Interviewer: The target is a HAD domain-containing protein from Anaerotignum, possibly just one domain of it. Its sequence is MKVIFLDIDGVLNDKYCRARAPSGCKGAVDAKLKLLREIVRQTDARLLLISSWKKYWKREETTDPDMLYLMRKLKRFGLSIYDKTEESFWANRGEGIHVWLSANEDVTAWVVLDDETFPDYEKYGIDKHLVKTKFFYEKDAGLQEEHAEQAIAILNSCETEIANGN

The starting design is a 69-residue minibinder: MTELERRLQRAKEEFDAEQDRAIREFERAHGYEPTDEDPPGTPEEERFMAELKEEYRRFQKALAAALAQ

This is the structural model for those sequences.
Amino acid sequence: MKVIFLDIDGVLNDKYCRARAPSGCKGAVDAKLKLLREIVRQTDARLLLISSWKKYWKREETTDPDMLYLMRKLKRFGLSIYDKTEESFWANRGEGIHVWLSANEDVTAWVVLDDETFPDYEKYGIDKHLVKTKFFYEKDAGLQEEHAEQAIAILNSCETEIANGN
Amino acid sequence: MTELERRLQRAKEEFDAEQDRAIREFERAHGYEPTDEDPPGTPEEERFMAELKEEYRRFQKALAAALAQ
Repeated sequence: MKVIFLDIDGVLNDKYCRARAPSGCKGAVDAKLKLLREIVRQTDARLLLISSWKKYWKREETTDPDMLYLMRKLKRFGLSIYDKTEESFWANRGEGIHVWLSANEDVTAWVVLDDETFPDYEKYGIDKHLVKTKFFYEKDAGLQEEHAEQAIAILNSCETEIANGN
Repeated sequence: MTELERRLQRAKEEFDAEQDRAIREFERAHGYEPTDEDPPGTPEEERFMAELKEEYRRFQKALAAALAQ
């Protein structure tokens, strides 16, 4: 399978956006969700939450209002959360990705959508899979058309090699 | 998590919450309403956000220093 390791803040929103989750924190912007939908349409990649939002996502039943809001916004664009990474400390994001990949050997291509390079990304070879979005503290930031093109290219490069089976 | 990691995680969460509160107060004072669209910025908003960005940079530097110890 193909996987998008998805941050939310600095990918689907920015500090300037007016979108709000029920608690009053930054929500998800429709323009960014359209770009994410296009990546998934061209790759059939699964969404893997790495964001701090992930602690409220429960596979069997999610009850947190902010997480339900995000899931409803994703669903409106034909998107759903496949899974999440398990690390609890924000600076261990690279470890969380590494551990998840080690437990999921059927991953053929993957990308990370994040507006920052986390401290342990280089240690786990994540930097070459990183599509670094526009920084959260900038206007009209997060996911851009150029990032969607980069993510599609990364996710589909292994598809050509695997499709040739050879 | 370690005791240090727990403390730093809480500090980050409190920092983020404080910045969100400051933004909501700024928006209320200027009559900005929630929306999924991208409204044009104003010089006042740009200056305010530049201050928040600088606060973030100082906070990240402090977090990095604490993690290095």

Where does it sit?

Designer: Its two helices and connecting loop cover a site made mostly of target loops, including Lys15 to Arg20, Phe89 and Trp90, and Phe135 to Asp140. Every structure and outcome here is predicted, with no binding measurements behind it. Edited residues are the binder's, and the partners they touch are the target's. The parent is the best design so far.

Interviewer: The first candidate has p.Tyr32Asn and p.Leu67Val. What do the old residues touch?

Designer: Tyr32 rests on Arg18, and Leu67 on Phe89 and Trp90. The candidate is expected to be a much weaker binder. It has no reliable placement, perhaps because both edits shrink packing side chains.

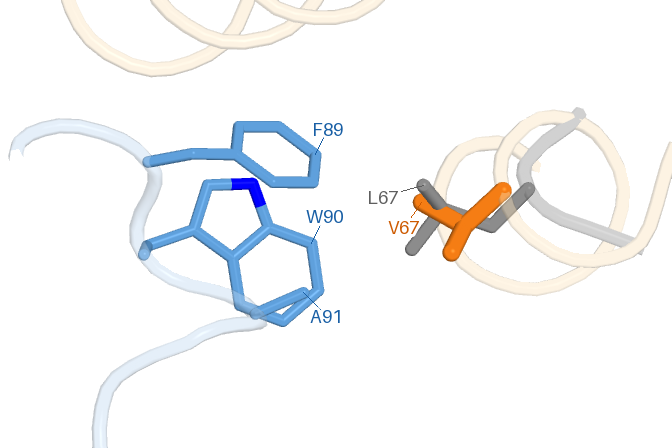
The p.Leu67Val edit near target Phe89, Trp90 and Ala91, with old side chains gray, new ones orange and target residues blue throughout the close-ups. Dashes in these pictures mark polar contacts in a single prediction; a bond that most other predictions lack is treated as absent in the text.

Interviewer: What about p.Glu5Asp with p.Glu46Leu?

Designer: Glu5 packs against Phe89, while Glu46 grazes Tyr16. A weaker binder is expected. Asp5 only brushes Ala91, and Leu46 has no lasting contact. Binder Leu8 also leaves Phe89, so poorer coverage of that ring may contribute.

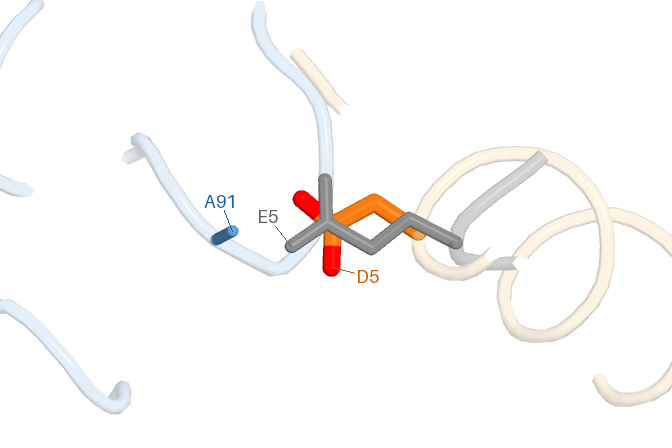
The p.Glu5Asp edit near target Ala91, with the old binder laid onto the new pose.

Interviewer: And p.Leu52Phe with p.Tyr56Ser?

Designer: Leu52 skims Tyr137; Tyr56 packs against Phe135 and Tyr137 and hydrogen-bonds to Glu116. This pair is expected to make a weaker binder. Phe52 gains packing on Tyr137, but Ser56, though still touching both rings, loses the hydrogen bond, probably for lack of reach.

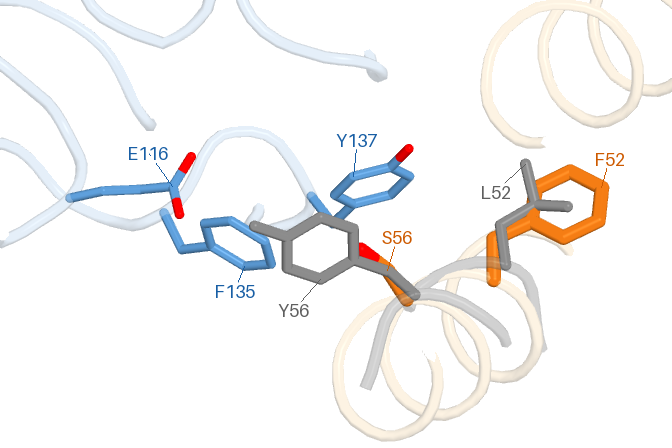
The p.Tyr56Ser and p.Leu52Phe edits near target Glu116, Phe135 and Tyr137.

Interviewer: Suppose p.Leu52Phe comes with p.Lys53Glu, where the lysine lies against Phe135 and Tyr137?

Designer: That is also expected to be a weaker binder. Phe52 again meets Tyr137, while Glu53 loses Phe135 and sits near Glu138. Repulsion is plausible, though Phe52 is never tested alone.

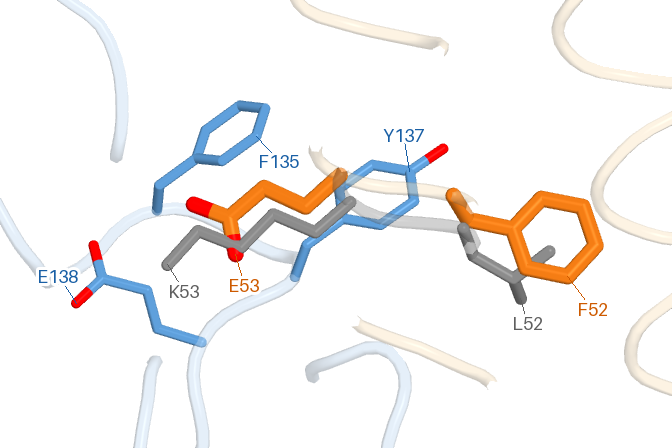
The p.Lys53Glu and p.Leu52Phe edits near target Phe135, Tyr137 and Glu138.

Interviewer: How about p.Ile23Val and p.Asp38Asn?

Designer: Ile23, in the first helix, contacts Lys15 and Lys26; Asp38, in the loop, lies near the similarly charged Asp140. The candidate is expected to be a stronger binder and becomes the parent. Val23 makes only light contact, while Asn38 hydrogen-bonds to Asp140. Removing repulsion probably helps, although binder Glu27 also gains a salt bridge to Lys26.

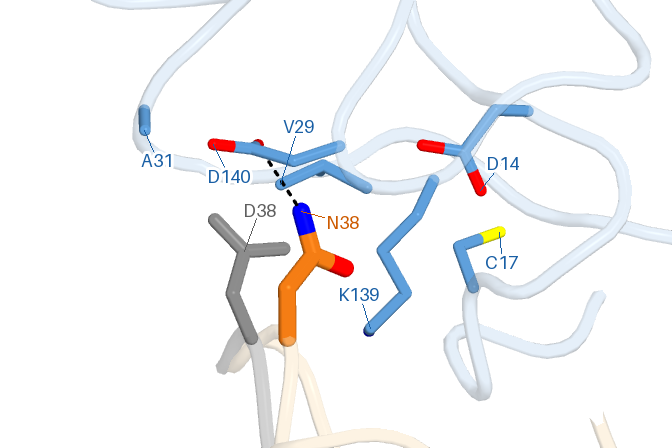
The p.Asp38Asn edit near target Asp14, Val29, Lys139 and Asp140.

Interviewer: What happens with p.Met1Phe and p.Leu67Glu?

Designer: Met1 touches Ser88 and Phe89, and Leu67 packs against Phe89. Expect a much weaker binder. Phe1 adds contact with Glu87, but Glu67 hardly reaches the aromatic patch. A carboxylate probably suits that nonpolar surface poorly.

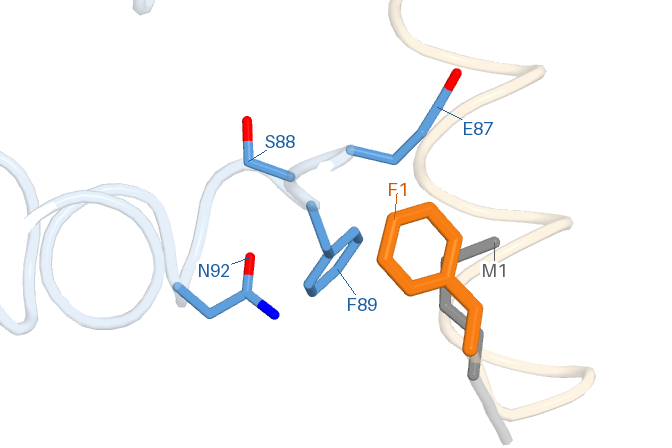
The p.Met1Phe edit near target Glu87, Ser88 and Phe89.

Interviewer: In the loop, what about p.Asp36Val with p.Asn38Leu?

Designer: Asp36 lies against Asp30 and forms a salt bridge with Lys73; Asn38 bonds to Asp140. A much weaker binder is expected, with no dependable pose. Neither nonpolar replacement can make those polar interactions, which may unseat the loop.

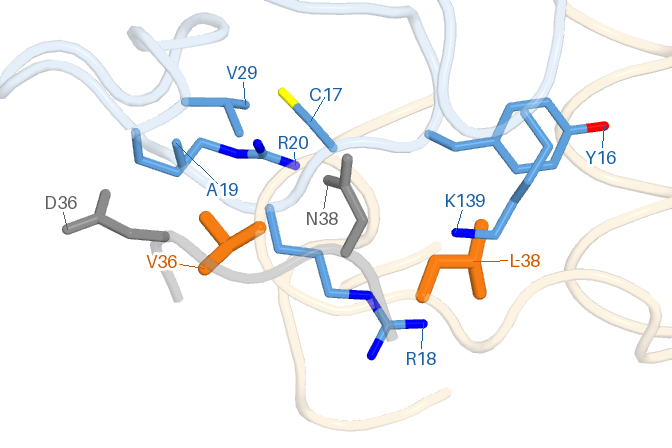
The p.Asp36Val and p.Asn38Leu edits near target Arg18, Val29 and Lys139, with the variant laid onto the earlier design's pose.

Interviewer: Take p.Glu5His, against Phe89, and p.Asn38Ser, at the Asp140 hydrogen bond.

Designer: It is expected to be about as strong a binder as the parent, which stays. His5 keeps Phe89, while Ser38 loses the bond and just grazes Val29. Being small and uncharged may matter more there than the bond itself.

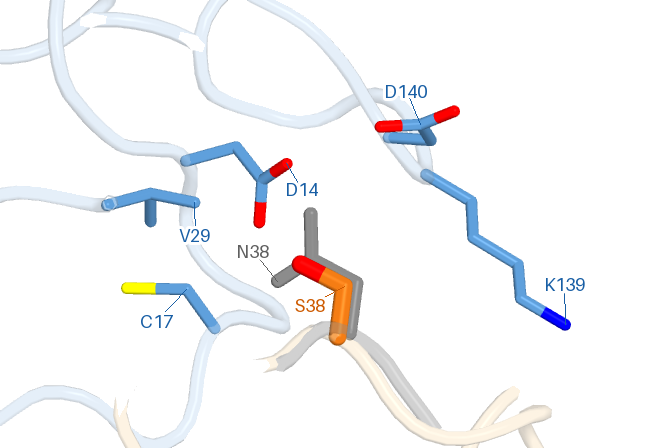
The p.Asn38Ser edit near target Val29 and Asp140.

Interviewer: And p.Glu5Leu with p.Tyr56Ile?

Designer: Glu5 meets Phe89, and Tyr56 spans Phe135, Tyr137 and Glu116. The result is expected to be a much weaker binder. Both replacements keep their aromatic partners, but the Glu116 bond goes, as it does with serine, suggesting tyrosine's hydroxyl matters. Binder Met1 loses its contacts too.

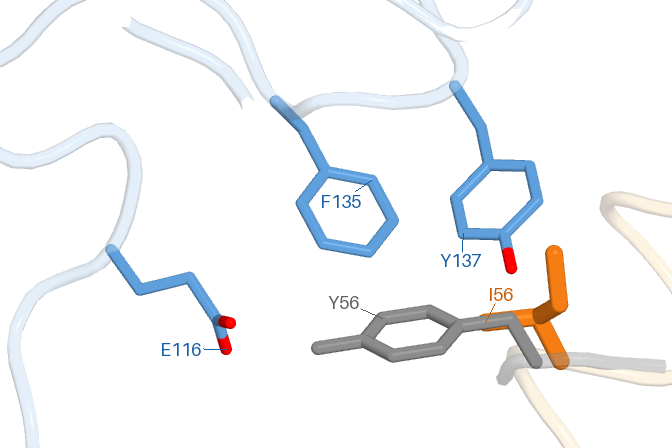
The p.Tyr56Ile edit near target Glu116, Phe135 and Tyr137.

Interviewer: What do p.Met1Ser and p.Gln9Leu do?

Designer: Met1 touches Ser88 and Phe89; Gln9 touches Phe89 and hydrogen-bonds to Trp90's backbone. Neither a stronger nor a weaker binder is expected, so the parent stays. Ser1 disengages, while Leu9 covers Ser88, Phe89 and Trp90, possibly compensating.

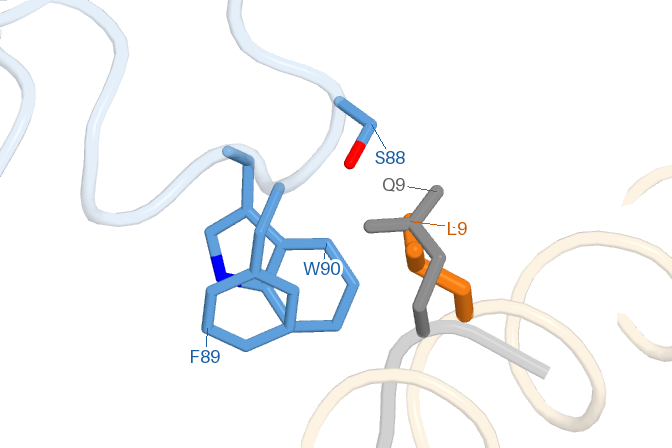
The p.Gln9Leu edit near target Ser88, Phe89 and Trp90.

Interviewer: How does p.Gln19Asn fare with p.Asn38Tyr?

Designer: Gln19 hydrogen-bonds to Lys15 and Tyr137, and Asn38 to Asp140. This is expected to be a much weaker binder, and its placement is uncertain. Asn19 may fall short of its partners, or Tyr38 may crowd the loop.

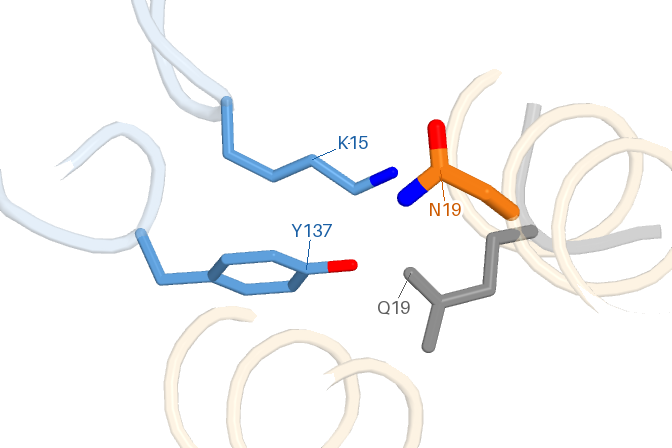
The p.Gln19Asn edit near target Lys15 and Tyr137, with the variant laid onto the earlier design's pose.

Interviewer: What of p.Phe15Tyr and p.Lys53Phe?

Designer: Binder Phe15 brushes Tyr137, and Lys53 packs against Phe135 and Tyr137. Together they are expected to give a weaker binder. Tyr15 remains marginal and Phe53 adds Glu138, but binder Gln19 loses its bonds to target Lys15 and Tyr137, which may outweigh the extra packing.

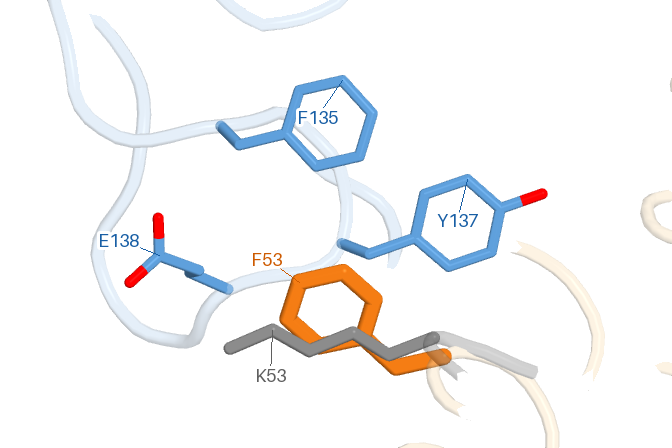
The p.Lys53Phe edit near target Phe135, Tyr137 and Glu138.

Interviewer: Consider p.Lys12Leu, against Trp90, with p.Asn38Asp, at the Asp140 bond.

Designer: The expectation is a much weaker binder. Leu12 still meets Trp90, while Asp38 loses the bond and approaches target Asp14. That fits an acidic neighbourhood repelling negative charge, though Leu12 may share responsibility.

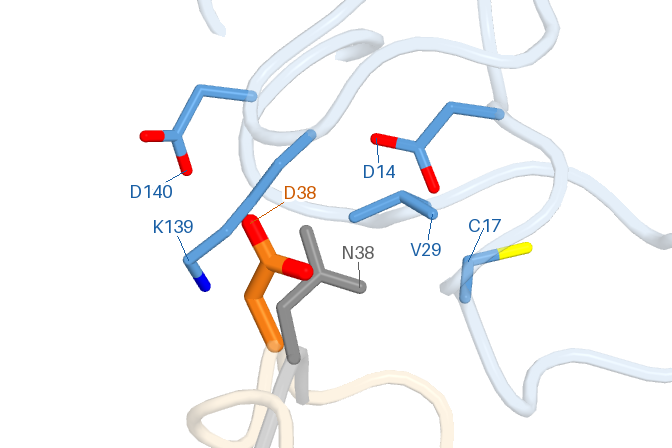
The p.Asn38Asp edit near target Asp14 and Asp140.

Interviewer: And p.Pro40Leu with p.Glu45Phe?

Designer: Pro40 skims Arg18; Glu45 packs against Tyr16 and forms a salt bridge with Arg18. This candidate is expected to be a much weaker binder. Leu40 reaches Lys139 and Phe45 keeps Tyr16, but the salt bridge disappears. Losing proline may also loosen the loop.

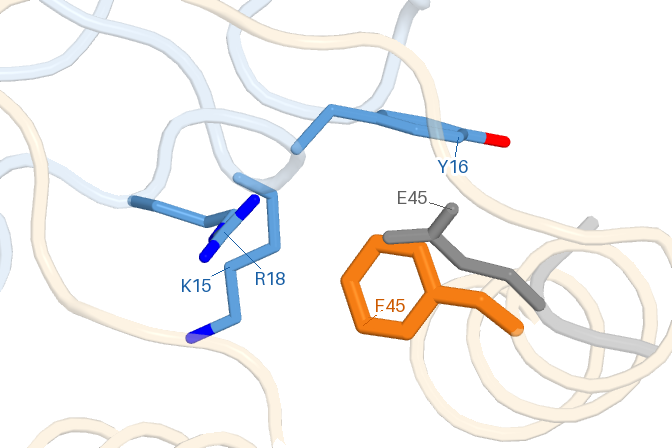
The p.Glu45Phe edit near target Lys15, Tyr16 and Arg18.

Interviewer: What about p.Thr35Ser and p.Ala64Leu?

Designer: Thr35 packs against Arg18 and makes backbone hydrogen bonds with Arg18 and Ala19; Ala64 has no regular partner. A stronger binder is expected, and this becomes the parent. Ser35 keeps the backbone bonds, while Leu64 reaches Trp90 and Pro119 from the second helix. That added nonpolar packing is the likelier cause, though neither edit is isolated.

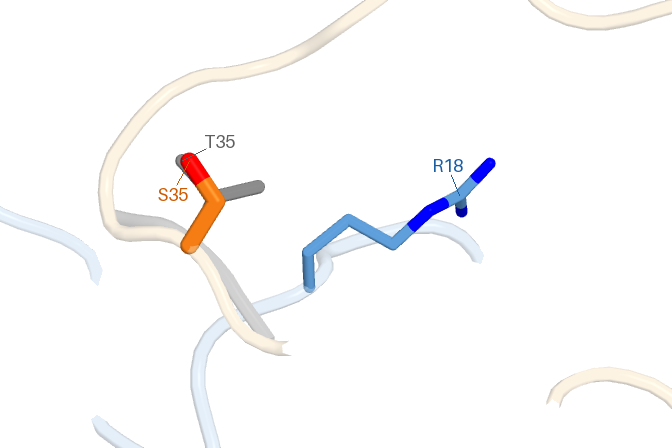
The p.Thr35Ser edit near target Arg18.

Interviewer: Suppose p.Glu5His is paired with p.Lys12Glu?

Designer: Glu5 lies on Phe89, and Lys12 on Trp90. It is expected to be a weaker binder. Both contacts persist, but binder Gln9 loses its bond to Trp90's backbone. Histidine's earlier tolerance casts suspicion on Glu12, whose charge may suit the ring less well.

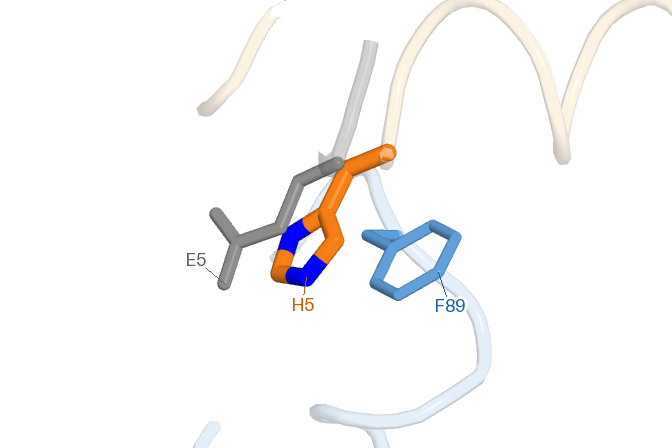
The p.Glu5His edit near target Phe89.

Interviewer: How about p.Gln60His with p.Leu63Tyr?

Designer: In this parent, Gln60 hydrogen-bonds to Glu116, and Leu63 packs against Trp90. Expect a weaker binder. Both new rings touch Trp90, but position 60 gives up Glu116, a bond that more packing apparently cannot replace.

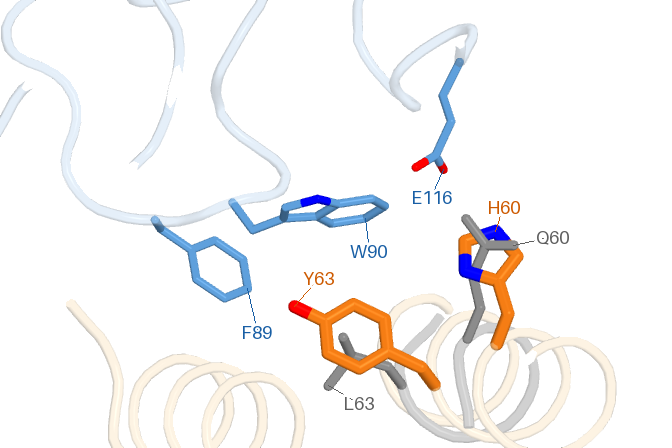
The p.Gln60His and p.Leu63Tyr edits near target Phe89, Trp90 and Glu116.

Interviewer: And p.Arg24His with p.Pro39Val?

Designer: Arg24 touches target Gly24, and Pro39 touches Arg18. A binder of similar strength is expected, so the parent stays. Val39 retains Arg18 while His24 loses contact, suggesting that position 24 contributes little.

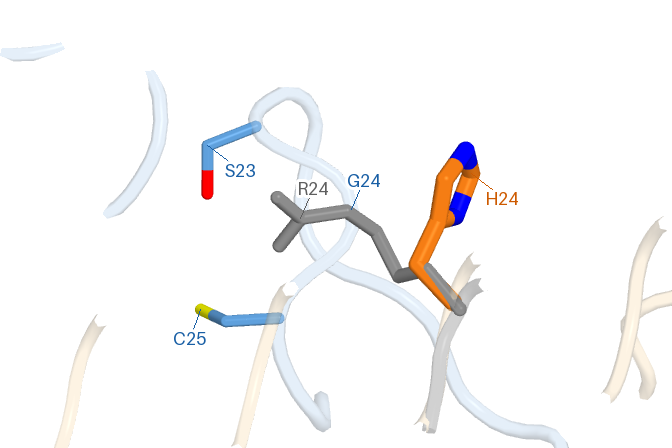
The p.Arg24His edit near target Ser23, Gly24 and Cys25.

Interviewer: What about p.Glu13Pro and p.Arg24Met?

Designer: Glu13 forms a salt bridge with Lys55, and Arg24 touches Gly24. The pair is expected to yield a weaker binder. Met24 keeps its contact, but Pro13 loses the bridge and may distort the first helix.

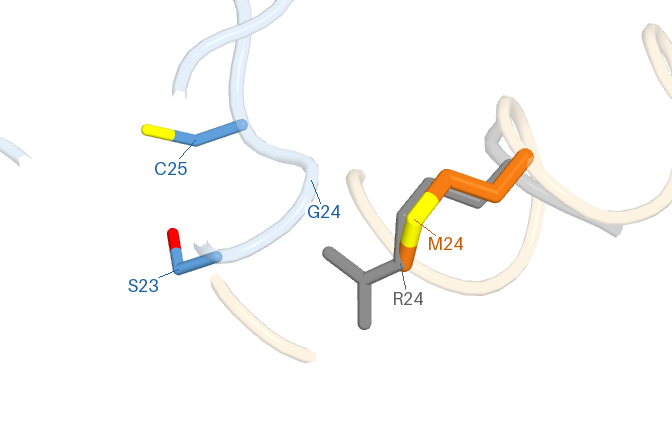
The p.Arg24Met edit near target Ser23, Gly24 and Cys25.

Interviewer: Which design comes out best?

Designer: The one carrying p.Ile23Val, p.Thr35Ser, p.Asp38Asn and p.Ala64Leu. It is expected to be a much stronger binder than the start, with a confidently modelled interface: MTELERRLQRAKEEFDAEQDRAVREFERAHGYEPSDENPPGTPEEERFMAELKEEYRRFQKALLAALAQ

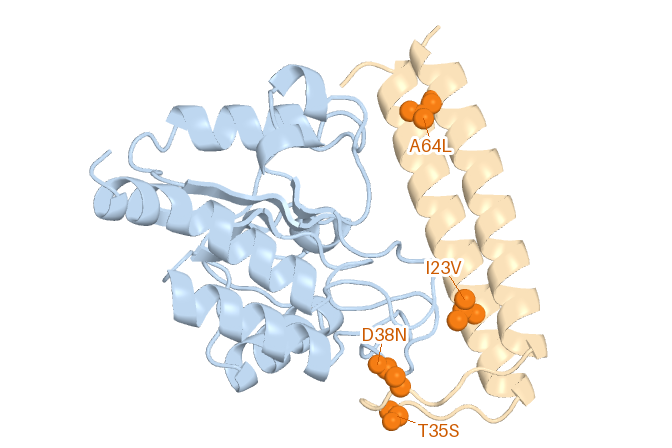
The final complex, with the target pale blue, the binder pale orange and side chains differing from the start as orange spheres.

Interviewer: So what does this target want?

Designer: Paired edits limit certainty, but the predictions favor covering target Phe89, Trp90 and Pro119 with leucines at binder positions 63, 64 and 67, supported by Lys12. They favor polar groups with enough reach: binder Tyr56 and Gln60 for Glu116, and Gln19 for Tyr137. Binder Glu13, Glu27, Asp36 and Glu45 supply acids for target Lys55, Arg20 and Lys26, Lys73, and Arg18, respectively.

In the binder's loop, the predictions favor backbone pairing at 35 and a small, neutral, polar residue at 38, whose Asp140 bond appears dispensable and is not a steady contact in the final model. They disfavor acids at 12, 38, 53 and 67, large side chains at 38, proline in the first helix, and trading the Glu116 bonds or the Arg18 salt bridge for nonpolar bulk.